User: The target is a bacterial HTH marR-type domain-containing protein.

Target sequence: MGGLNRDTHLPAPTSESALMTRSDASPDLPGEPSELENALSHLQCVLVARRTRSNPEGVTWQQYDVLELLRIRGAMTPSVLSASLGVSRQTTSKALRVLKDLDLVVQEAIGEDRRELTTSLTPTGWAFLARVAQQRRDNARIATAALSAGERAMFVELCEKVVAAFESELEPVDS

Starting minibinder sequence: GKTEAEKLMEQLPPDLRELMERIMNDPEFQKAIKNKDLNVALQVVAEYIAKDDDLTHEDETLLFKIAQEIVKEANQ

Backbone model:
Amino acid sequence: MGGLNRDTHLPAPTSESALMTRSDASPDLPGEPSELENALSHLQCVLVARRTRSNPEGVTWQQYDVLELLRIRGAMTPSVLSASLGVSRQTTSKALRVLKDLDLVVQEAIGEDRRELTTSLTPTGWAFLARVAQQRRDNARIATAALSAGERAMFVELCEKVVAAFESELEPVDS
Amino acid sequence: GKTEAEKLMEQLPPDLRELMERIMNDPEFQKAIKNKDLNVALQVVAEYIAKDDDLTHEDETLLFKIAQEIVKEANQ
Repeated sequence: MGGLNRDTHLPAPTSESALMTRSDASPDLPGEPSELENALSHLQCVLVARRTRSNPEGVTWQQYDVLELLRIRGAMTPSVLSASLGVSRQTTSKALRVLKDLDLVVQEAIGEDRRELTTSLTPTGWAFLARVAQQRRDNARIATAALSAGERAMFVELCEKVVAAFESELEPVDS
Repeated sequence: GKTEAEKLMEQLPPDLRELMERIMNDPEFQKAIKNKDLNVALQVVAEYIAKDDDLTHEDETLLFKIAQEIVKEANQ
């Protein structure tokens, strides 16, 4: 009596959505990623990809932070750079060596002591940062075109709130 | 004899030379030159570059180099 009395019986949708959600990608974790989790991850991936196109030299995030600090504050010694970035002098020295080899920074001795070097951007370093900044402005221009004026104002406020929340979760670095 | 900044200006295509001339006439750039403030001068250059869609990386590097030479010459 095991008749097939309803051939048109659709298999229960995998309400777990295994077929639709990722054939094979999901880990065995409770629940699926939230819409917010996916939105944050996707936006990050897109922005990182766009920044990577501006960076054929392969400058790392840490090396970029050195360059940006020099742009904002002008010439600095490695000790001031290290303290400002919250990294060791050894890490700072390694970053500066790479940046100097790329001709993005130059180091000059201060005074007659020669124990202190000041680091500053070269014209090539300034041009590198201008290219990265142009990509950021292009990102904002594209977002501006996609959003209404009200949506832009809200998006800025929400981003500021989320950034502040992330910053409040960070542990102190220098202890 | 020509300064290094003048020599570099002569290498520029006409449209890039006109851009650099506008930068040199910008009051904030002129103030940076008077104050011998390289960082501010180069920041003004960066602001002009930000408004121009047609610059190559090499064009940008030349503009920054010219501004750097102008500041160096003002320090002499």

Advisor: Every structure and effect described here comes from a computer prediction of the interface, not from measurement.

User: The binder's Asn39 hydrogen-bonds to the backbone of target Arg71, and its Phe64 rests against target Pro123, Trp126 and Ala127. What does changing Asn39 to Trp and Phe64 to Ile do to binding?

Advisor: It severely impairs predicted binding, leaving no reliable bound arrangement. Trp may be too bulky for Asn's place, and Ile lacks Phe's broad ring, but their effects cannot be separated. The starting design remains the template, the best design so far and the base for each mutant.

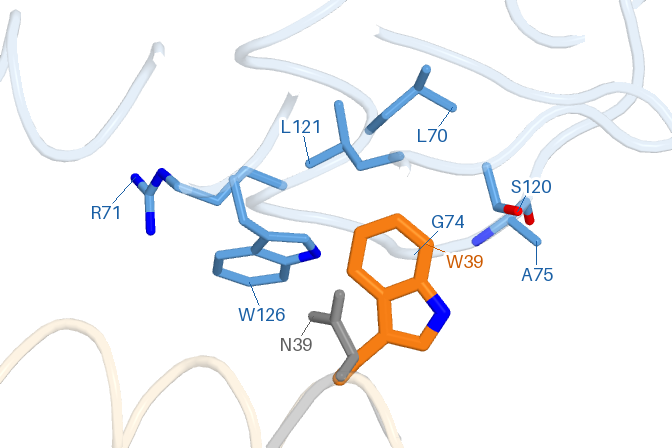
Asn39 to Trp, overlaid on the template's pose near target Arg71, Gly74 and Trp126, with the old side chain gray, the new one orange and target residues blue. In every panel, a dashed line is a polar contact in that particular model; some don't hold up in repeat predictions, and the text doesn't count them.

User: Is a mutant with Asn39 to Gln, Ala50 to Arg and Phe64 to His a downgrade from the template? Binder Ala50 only grazes target Gln134 and Arg137.

Advisor: Yes, a large predicted downgrade, with no trustworthy pose. Gln lengthens a hydrogen-bonding side chain, Arg brings positive charge near target Arg137, and His makes the ring smaller and more polar. Any of these could contribute.

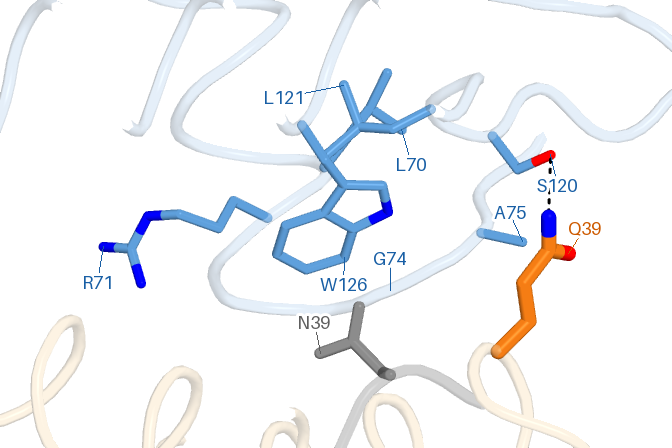
Asn39 to Gln beside target Leu70, Arg71 and Gly74.

User: Binder Leu42 lies against target Trp126, while binder Glu60 skims target Ala127, Ala130 and Arg131. Are Leu42 to Ile, Glu60 to Gln and Phe64 to Leu together expected to enhance or reduce affinity?

Advisor: They are expected to reduce it sharply, and the complex becomes uncertain. Both Ile and Leu are hydrophobic, so oiliness alone seems insufficient here, although Glu60's lost charge is a confounding change.

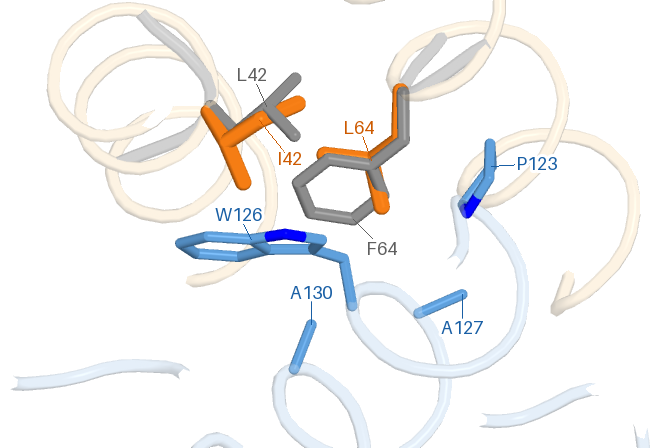
Phe64 to Leu and Leu42 to Ile, overlaid on the template's pose by target Pro123, Trp126 and Ala127.

User: Binder Ile49 brushes target Ala130, and binder Thr61 sits on target Pro123. Which way, if any, would Ile49 to Leu with Thr61 to Val move binding?

Advisor: Upward, in the prediction, making this the new template. Val61 contacts target Pro123, Thr124 and Ala127, while Leu49 just reaches target Arg137. Binder Asp53 also gains a hydrogen bond to target Gln134. Exchanging Thr's hydroxyl for a methyl plausibly suits this largely nonpolar patch, though Leu49 may share the credit.

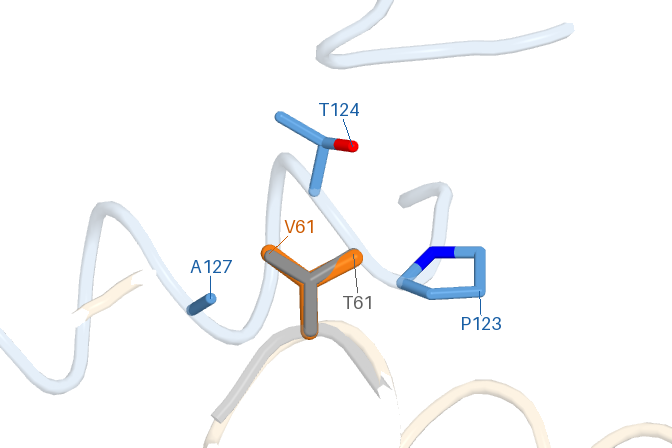
Thr61 to Val with target Pro123, Thr124 and Ala127.

User: Is binding lost with Leu42 to Asn, Gln43 to Ile and Leu49 to Met? In the binder, Leu42 meets target Trp126, Gln43 hydrogen-bonds to target Arg71, and Leu49 grazes target Arg137.

Advisor: Yes, predicted binding declines. Asn42 and Ile43 both touch target Trp126, and Met49 brushes target Ala130. Ile43 cannot supply Gln's side-chain hydrogen bond, and binder Ala46 loses contact with Trp126. The missing bond and a polar Asn against the aromatic ring are both plausible costs.

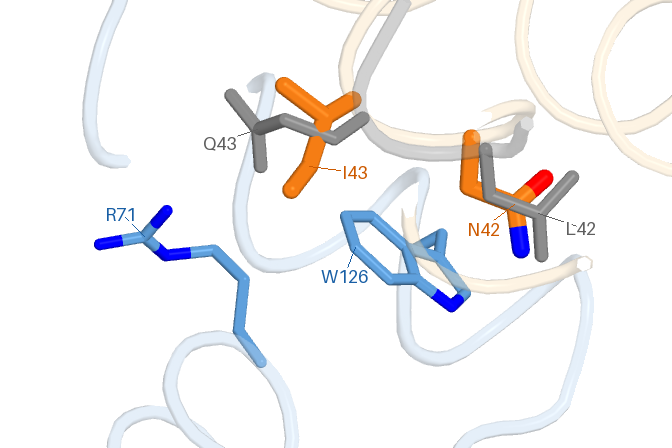
Gln43 to Ile and Leu42 to Asn near target Arg71 and Trp126.

User: Binder His57 leans on target Ala127 and hydrogen-bonds to target Arg131. True or false: Leu49 to Ile, His57 to Pro and Phe64 to Thr would together outperform the template.

Advisor: False, the mutant is predicted to underperform badly and has no dependable pose. Ile49 was tolerated in the starting design, so suspicion falls more on Pro, which removes His's hydrogen-bonding group, and Thr, which covers much less surface than Phe.

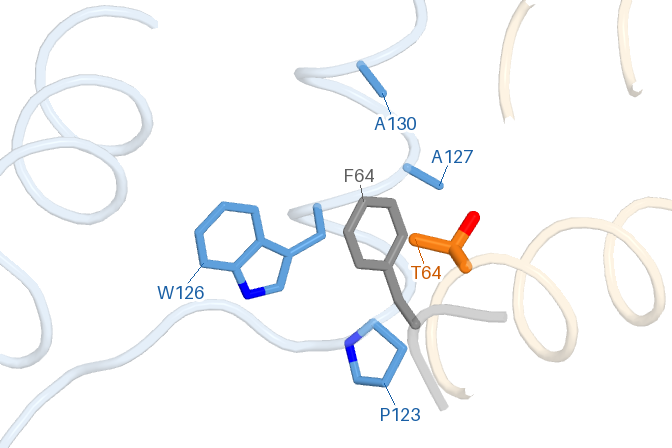
Phe64 to Thr facing target Pro123, Trp126 and Ala127.

User: Explain what Phe64 to Trp does by itself, where the binder's ring meets target Pro123, Trp126 and Ala127.

Advisor: It greatly impairs modelled binding, and no convincing complex emerges. This mutation stands alone, so aromatic character is evidently not enough. The larger double ring probably fits poorly against this stretch of target helix.

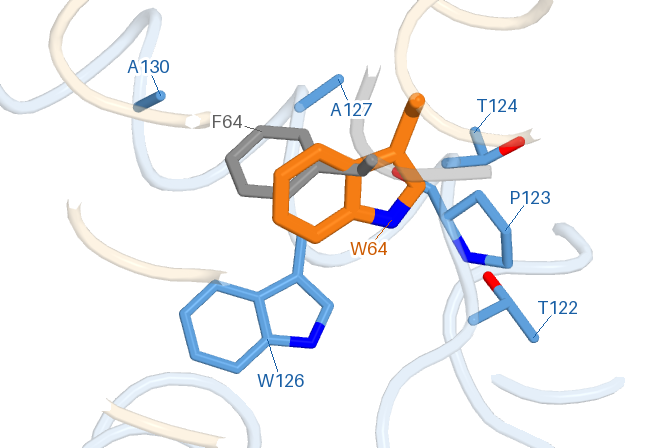
Phe64 to Trp among target Pro123, Trp126, Ala127 and Ala130.

User: In this template, binder Asn39 touches target Gly74 as well as bonding to Arg71's backbone. Should Asn39 to Phe, with Leu42 to Thr opposite target Trp126, count as a downgrade?

Advisor: Yes, a steep one in the prediction, with the binder's placement unresolved. Phe's side chain cannot make Asn's hydrogen bond, and Thr offers Trp126 less hydrophobic surface. Keeping binder Phe64 does not by itself secure the interface.

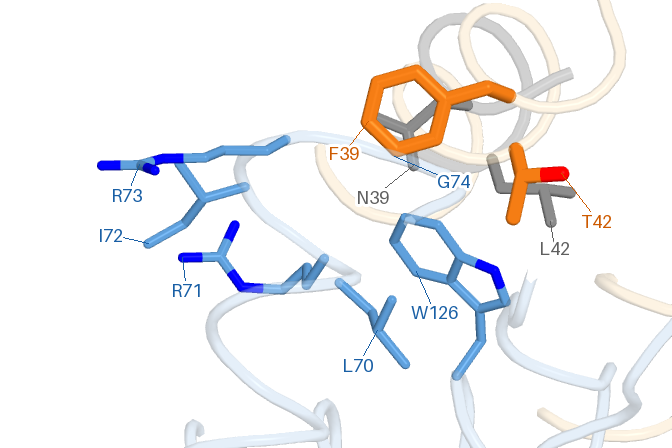
Asn39 to Phe and Leu42 to Thr near target Arg71, Gly74 and Trp126.

User: The binder's Ala50 now makes a backbone hydrogen bond to target Arg137, its Glu60 grazes target Ala127, Ala130 and Arg131, and its Val61 covers target Pro123, Thr124 and Ala127. Would Ala50 to Val, Glu60 to Arg and Val61 to Gln be affinity-enhancing or affinity-reducing?

Advisor: They are expected to be strongly reducing, with no credible docking. Arg60 could repel target Arg131, Gln61 puts a polar group on a mostly nonpolar patch, and Val50 adds bulk. None is singled out.

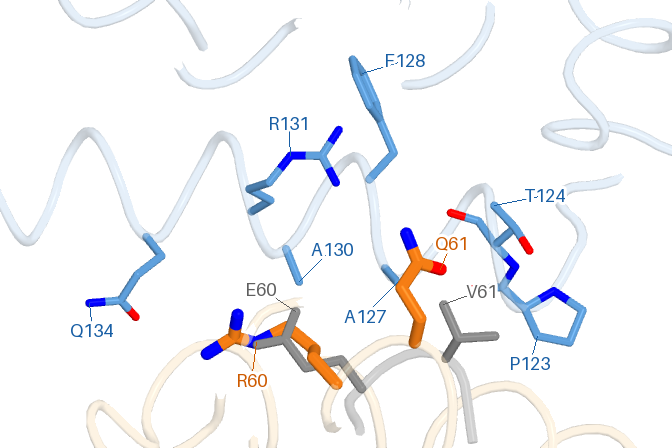
Val61 to Gln and Glu60 to Arg, overlaid on the template's pose near target Pro123, Ala127 and Arg131.

User: In what direction would His57 to Phe and Phe64 to Asn take binding? Both original binder residues contact target Ala127, with His57 also bonding to Arg131.

Advisor: Far downward, by prediction, and the pose is no longer reliable. The pair probably sacrifices both a hydrogen bond and a broad hydrophobic contact.

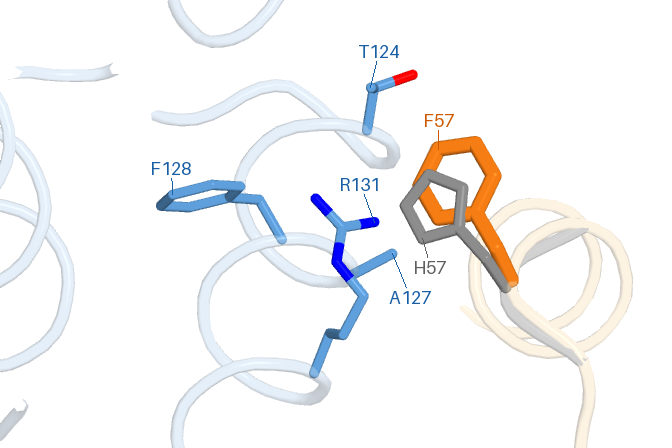
His57 to Phe, overlaid on the template's pose beside target Thr124, Ala127 and Arg131.

User: Does Leu42 to Ile alone cost any binding, given Leu's contact with target Trp126?

Advisor: Yes, predicted binding falls. Ile42 still touches Trp126, and binder Leu38 and Gln68 gain contact with it, but binder Ala46 loses its own, and binder Asn39 parts from target Gly74. Branching closer to the backbone may shift how the helix sits. Since a pose survives, Ile42 alone probably does not explain the earlier collapse alongside Gln60 and Leu64.

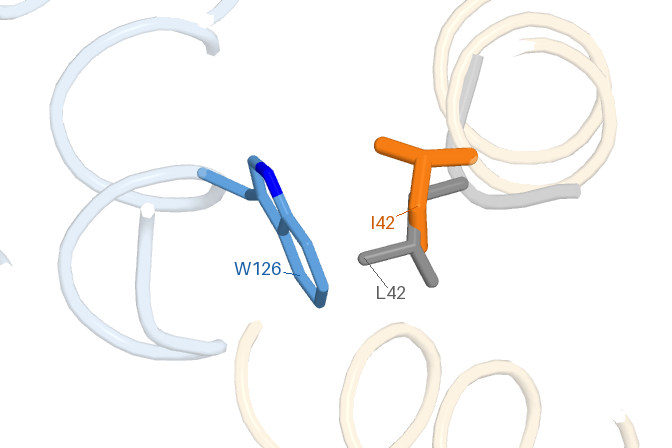
Leu42 to Ile against target Trp126.

User: True or false: Asn39 to Asp, Glu60 to Asp and Phe64 to Val would beat the template. These binder positions meet the target around Arg71, Arg131 and Trp126, respectively.

Advisor: False, the mutant is predicted to fall far short, without a settled pose. Asp resembles Asn but lacks the amide that can donate a hydrogen bond to a backbone carbonyl. Val64 also removes the ring, and Asp60 shortens the acid, so the cause remains open.

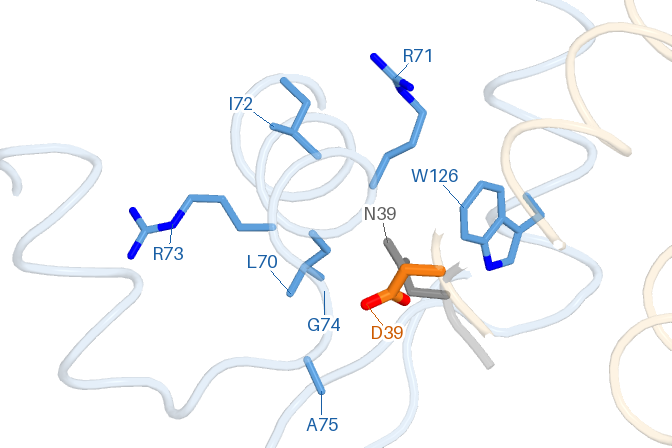
Asn39 to Asp near target Arg71, Gly74 and Trp126.

User: What do Ala50 to Gly, His57 to Pro and Val61 to Thr do? The original binder residues engage target Arg137, Arg131 and the Pro123 patch, respectively.

Advisor: They impair predicted binding. Gly50 keeps the backbone bond to target Arg137, but Pro57 only skims target Ala127 and Arg131, with no hydrogen bond, and Thr61 retains just target Pro123. Those thinner contacts may explain the drop. A pose persists with Pro57, which points toward Thr64 in the earlier mutant containing both.

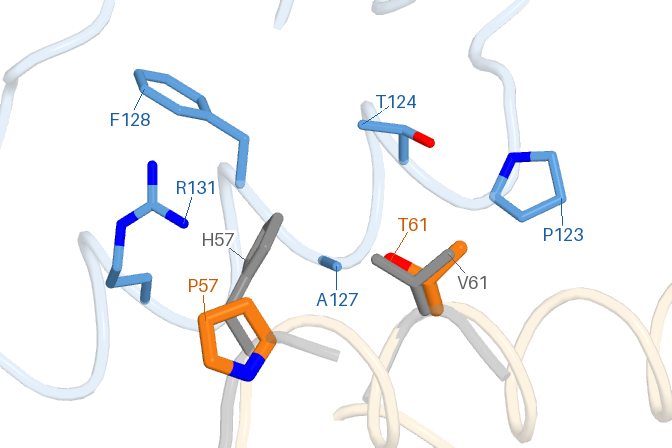
Val61 to Thr and His57 to Pro along target Pro123, Ala127 and Arg131.

User: Binder Asp53, in a loop, hydrogen-bonds to target Gln134 but sits near the like charge of target Asp138. Is Asp53 to Thr, with His57 to Phe and Val61 to Trp on the helix facing target Ala127, a downgrade?

Advisor: Yes, a large predicted downgrade. Thr53 hardly reaches Gln134. Phe57 contacts target Thr124, Ala127 and Arg131, Trp61 touches target Pro123 and hydrogen-bonds to Thr124, and binder Phe64 gains target Ala130. The added contacts apparently fail to offset the lost hydrogen bonds to Gln134 and Arg131, or the bulkier rings fit poorly.

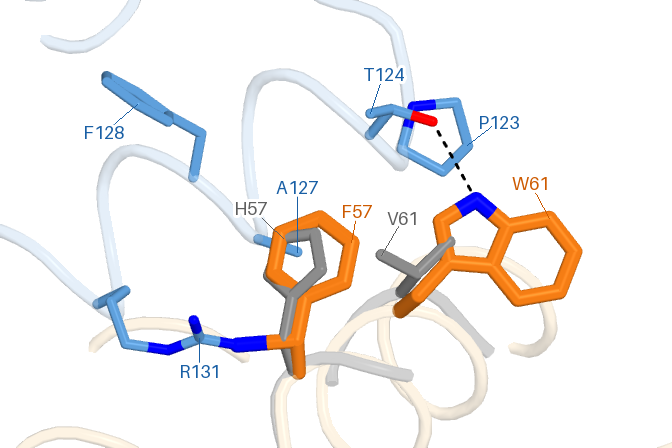
His57 to Phe and Val61 to Trp by target Pro123, Thr124, Ala127 and Arg131.

User: Is Leu42 to Met, at the binder's contact with target Trp126, expected to enhance or reduce affinity?

Advisor: It is expected to enhance it, and the mutant becomes the template. Met42 touches the same Trp126, so the contacts alone do not explain the gain. Its flexible, unbranched, sulfur-containing side chain may settle against the ring better than Leu or Ile.

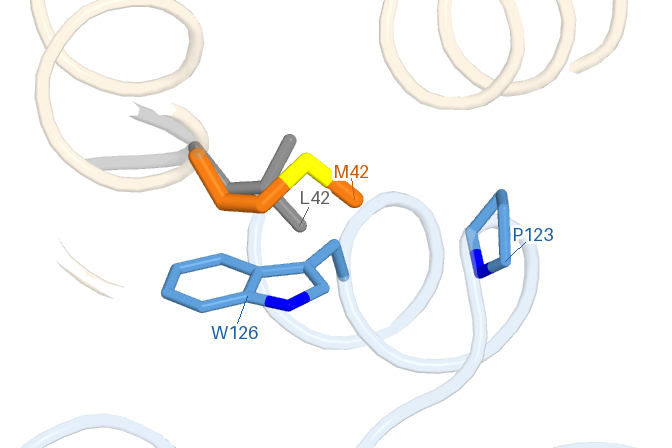
Leu42 to Met beside target Trp126 and Pro123.

User: Binder Gln43 now hydrogen-bonds to target Arg71's backbone and side chain and touches target Trp126. Binder Glu60 skims target Ala127, Ala130 and Arg131, while binder Val71 has no consistent target contact. Where would Gln43 to His, Glu60 to Ala and Val71 to Tyr move binding?

Advisor: Upward, as modelled, and all three carry into the template. His43 keeps the backbone bond, loses the side-chain bond, and lies against both Arg71 and Trp126. Ala60 settles on Ala127, and binder His57 gains packing against Arg131. Binder Tyr71 still makes no lasting contact. A polar ring at 43 and a small side chain at 60 may allow a closer fit, but no mutation is isolated.

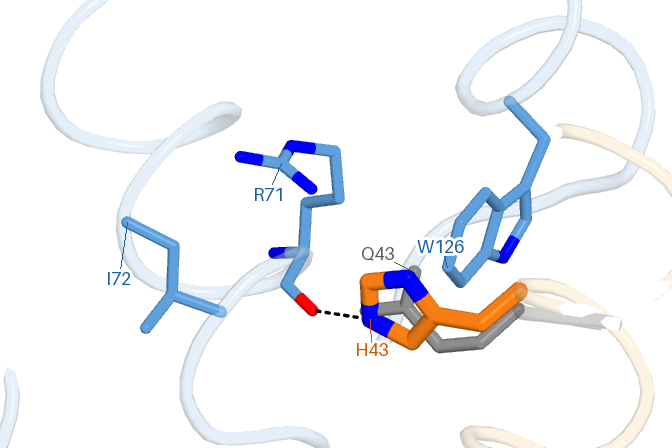
Gln43 to His with target Arg71, Ile72 and Trp126.

User: Binder Leu49 and Ala50 both graze target Arg137, and Phe64 still covers target Pro123, Trp126 and Ala127. Is binding lost with Leu49 to Ile, Ala50 to Leu and Phe64 to Asp?

Advisor: Yes, predicted binding drops steeply, and no reliable pose remains. Placing a charge on that nonpolar surface is a likely cost, though the other mutations may contribute. The template stays.

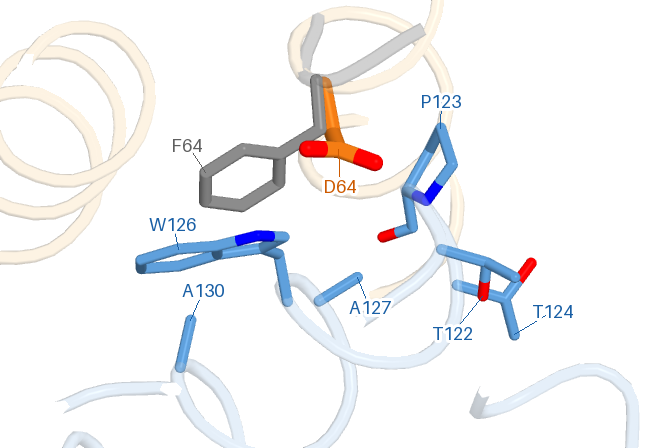
Phe64 to Asp, overlaid on the template's pose at target Pro123, Trp126 and Ala127.

User: Which design is best overall, and what does this target want from a binder?

Advisor: The best carries Leu42 to Met, Gln43 to His, Ile49 to Leu, Glu60 to Ala, Thr61 to Val and Val71 to Tyr. It is predicted to bind far better than the starting design, with a confidently modelled interface.

Final sequence: GKTEAEKLMEQLPPDLRELMERIMNDPEFQKAIKNKDLNVAMHVVAEYLAKDDDLTHEDAVLLFKIAQEIYKEANQ

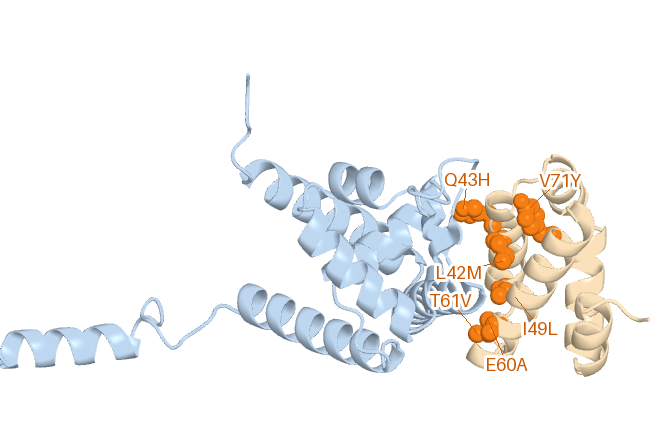
The final complex, with the target pale blue, the binder pale orange and side chains that differ from the start as orange spheres.

The predictions favor closely fitted hydrophobic side chains along the target helix bearing Pro123, Trp126 and Ala127. That means Phe at binder position 64, Met at 42 against Trp126, and compact Ala60 and Val61 against Ala127, with binder Lys65 and Gln68 also touching Pro123. Around that patch they favor polar partners: binder Asn39 and His43 bonding to target Arg71's backbone, His57 bonding to target Arg131, and Asp53, which forms a salt bridge with target Arg141 in the final design.

They disfavor replacing binder Phe64: every mutant doing so loses its pose, although only Trp is tested alone. They also disfavor Ile at 42. On weaker evidence from combined mutations, they argue against replacing binder Asn39, His57 or Ala50, or putting polar or bulky side chains at 61.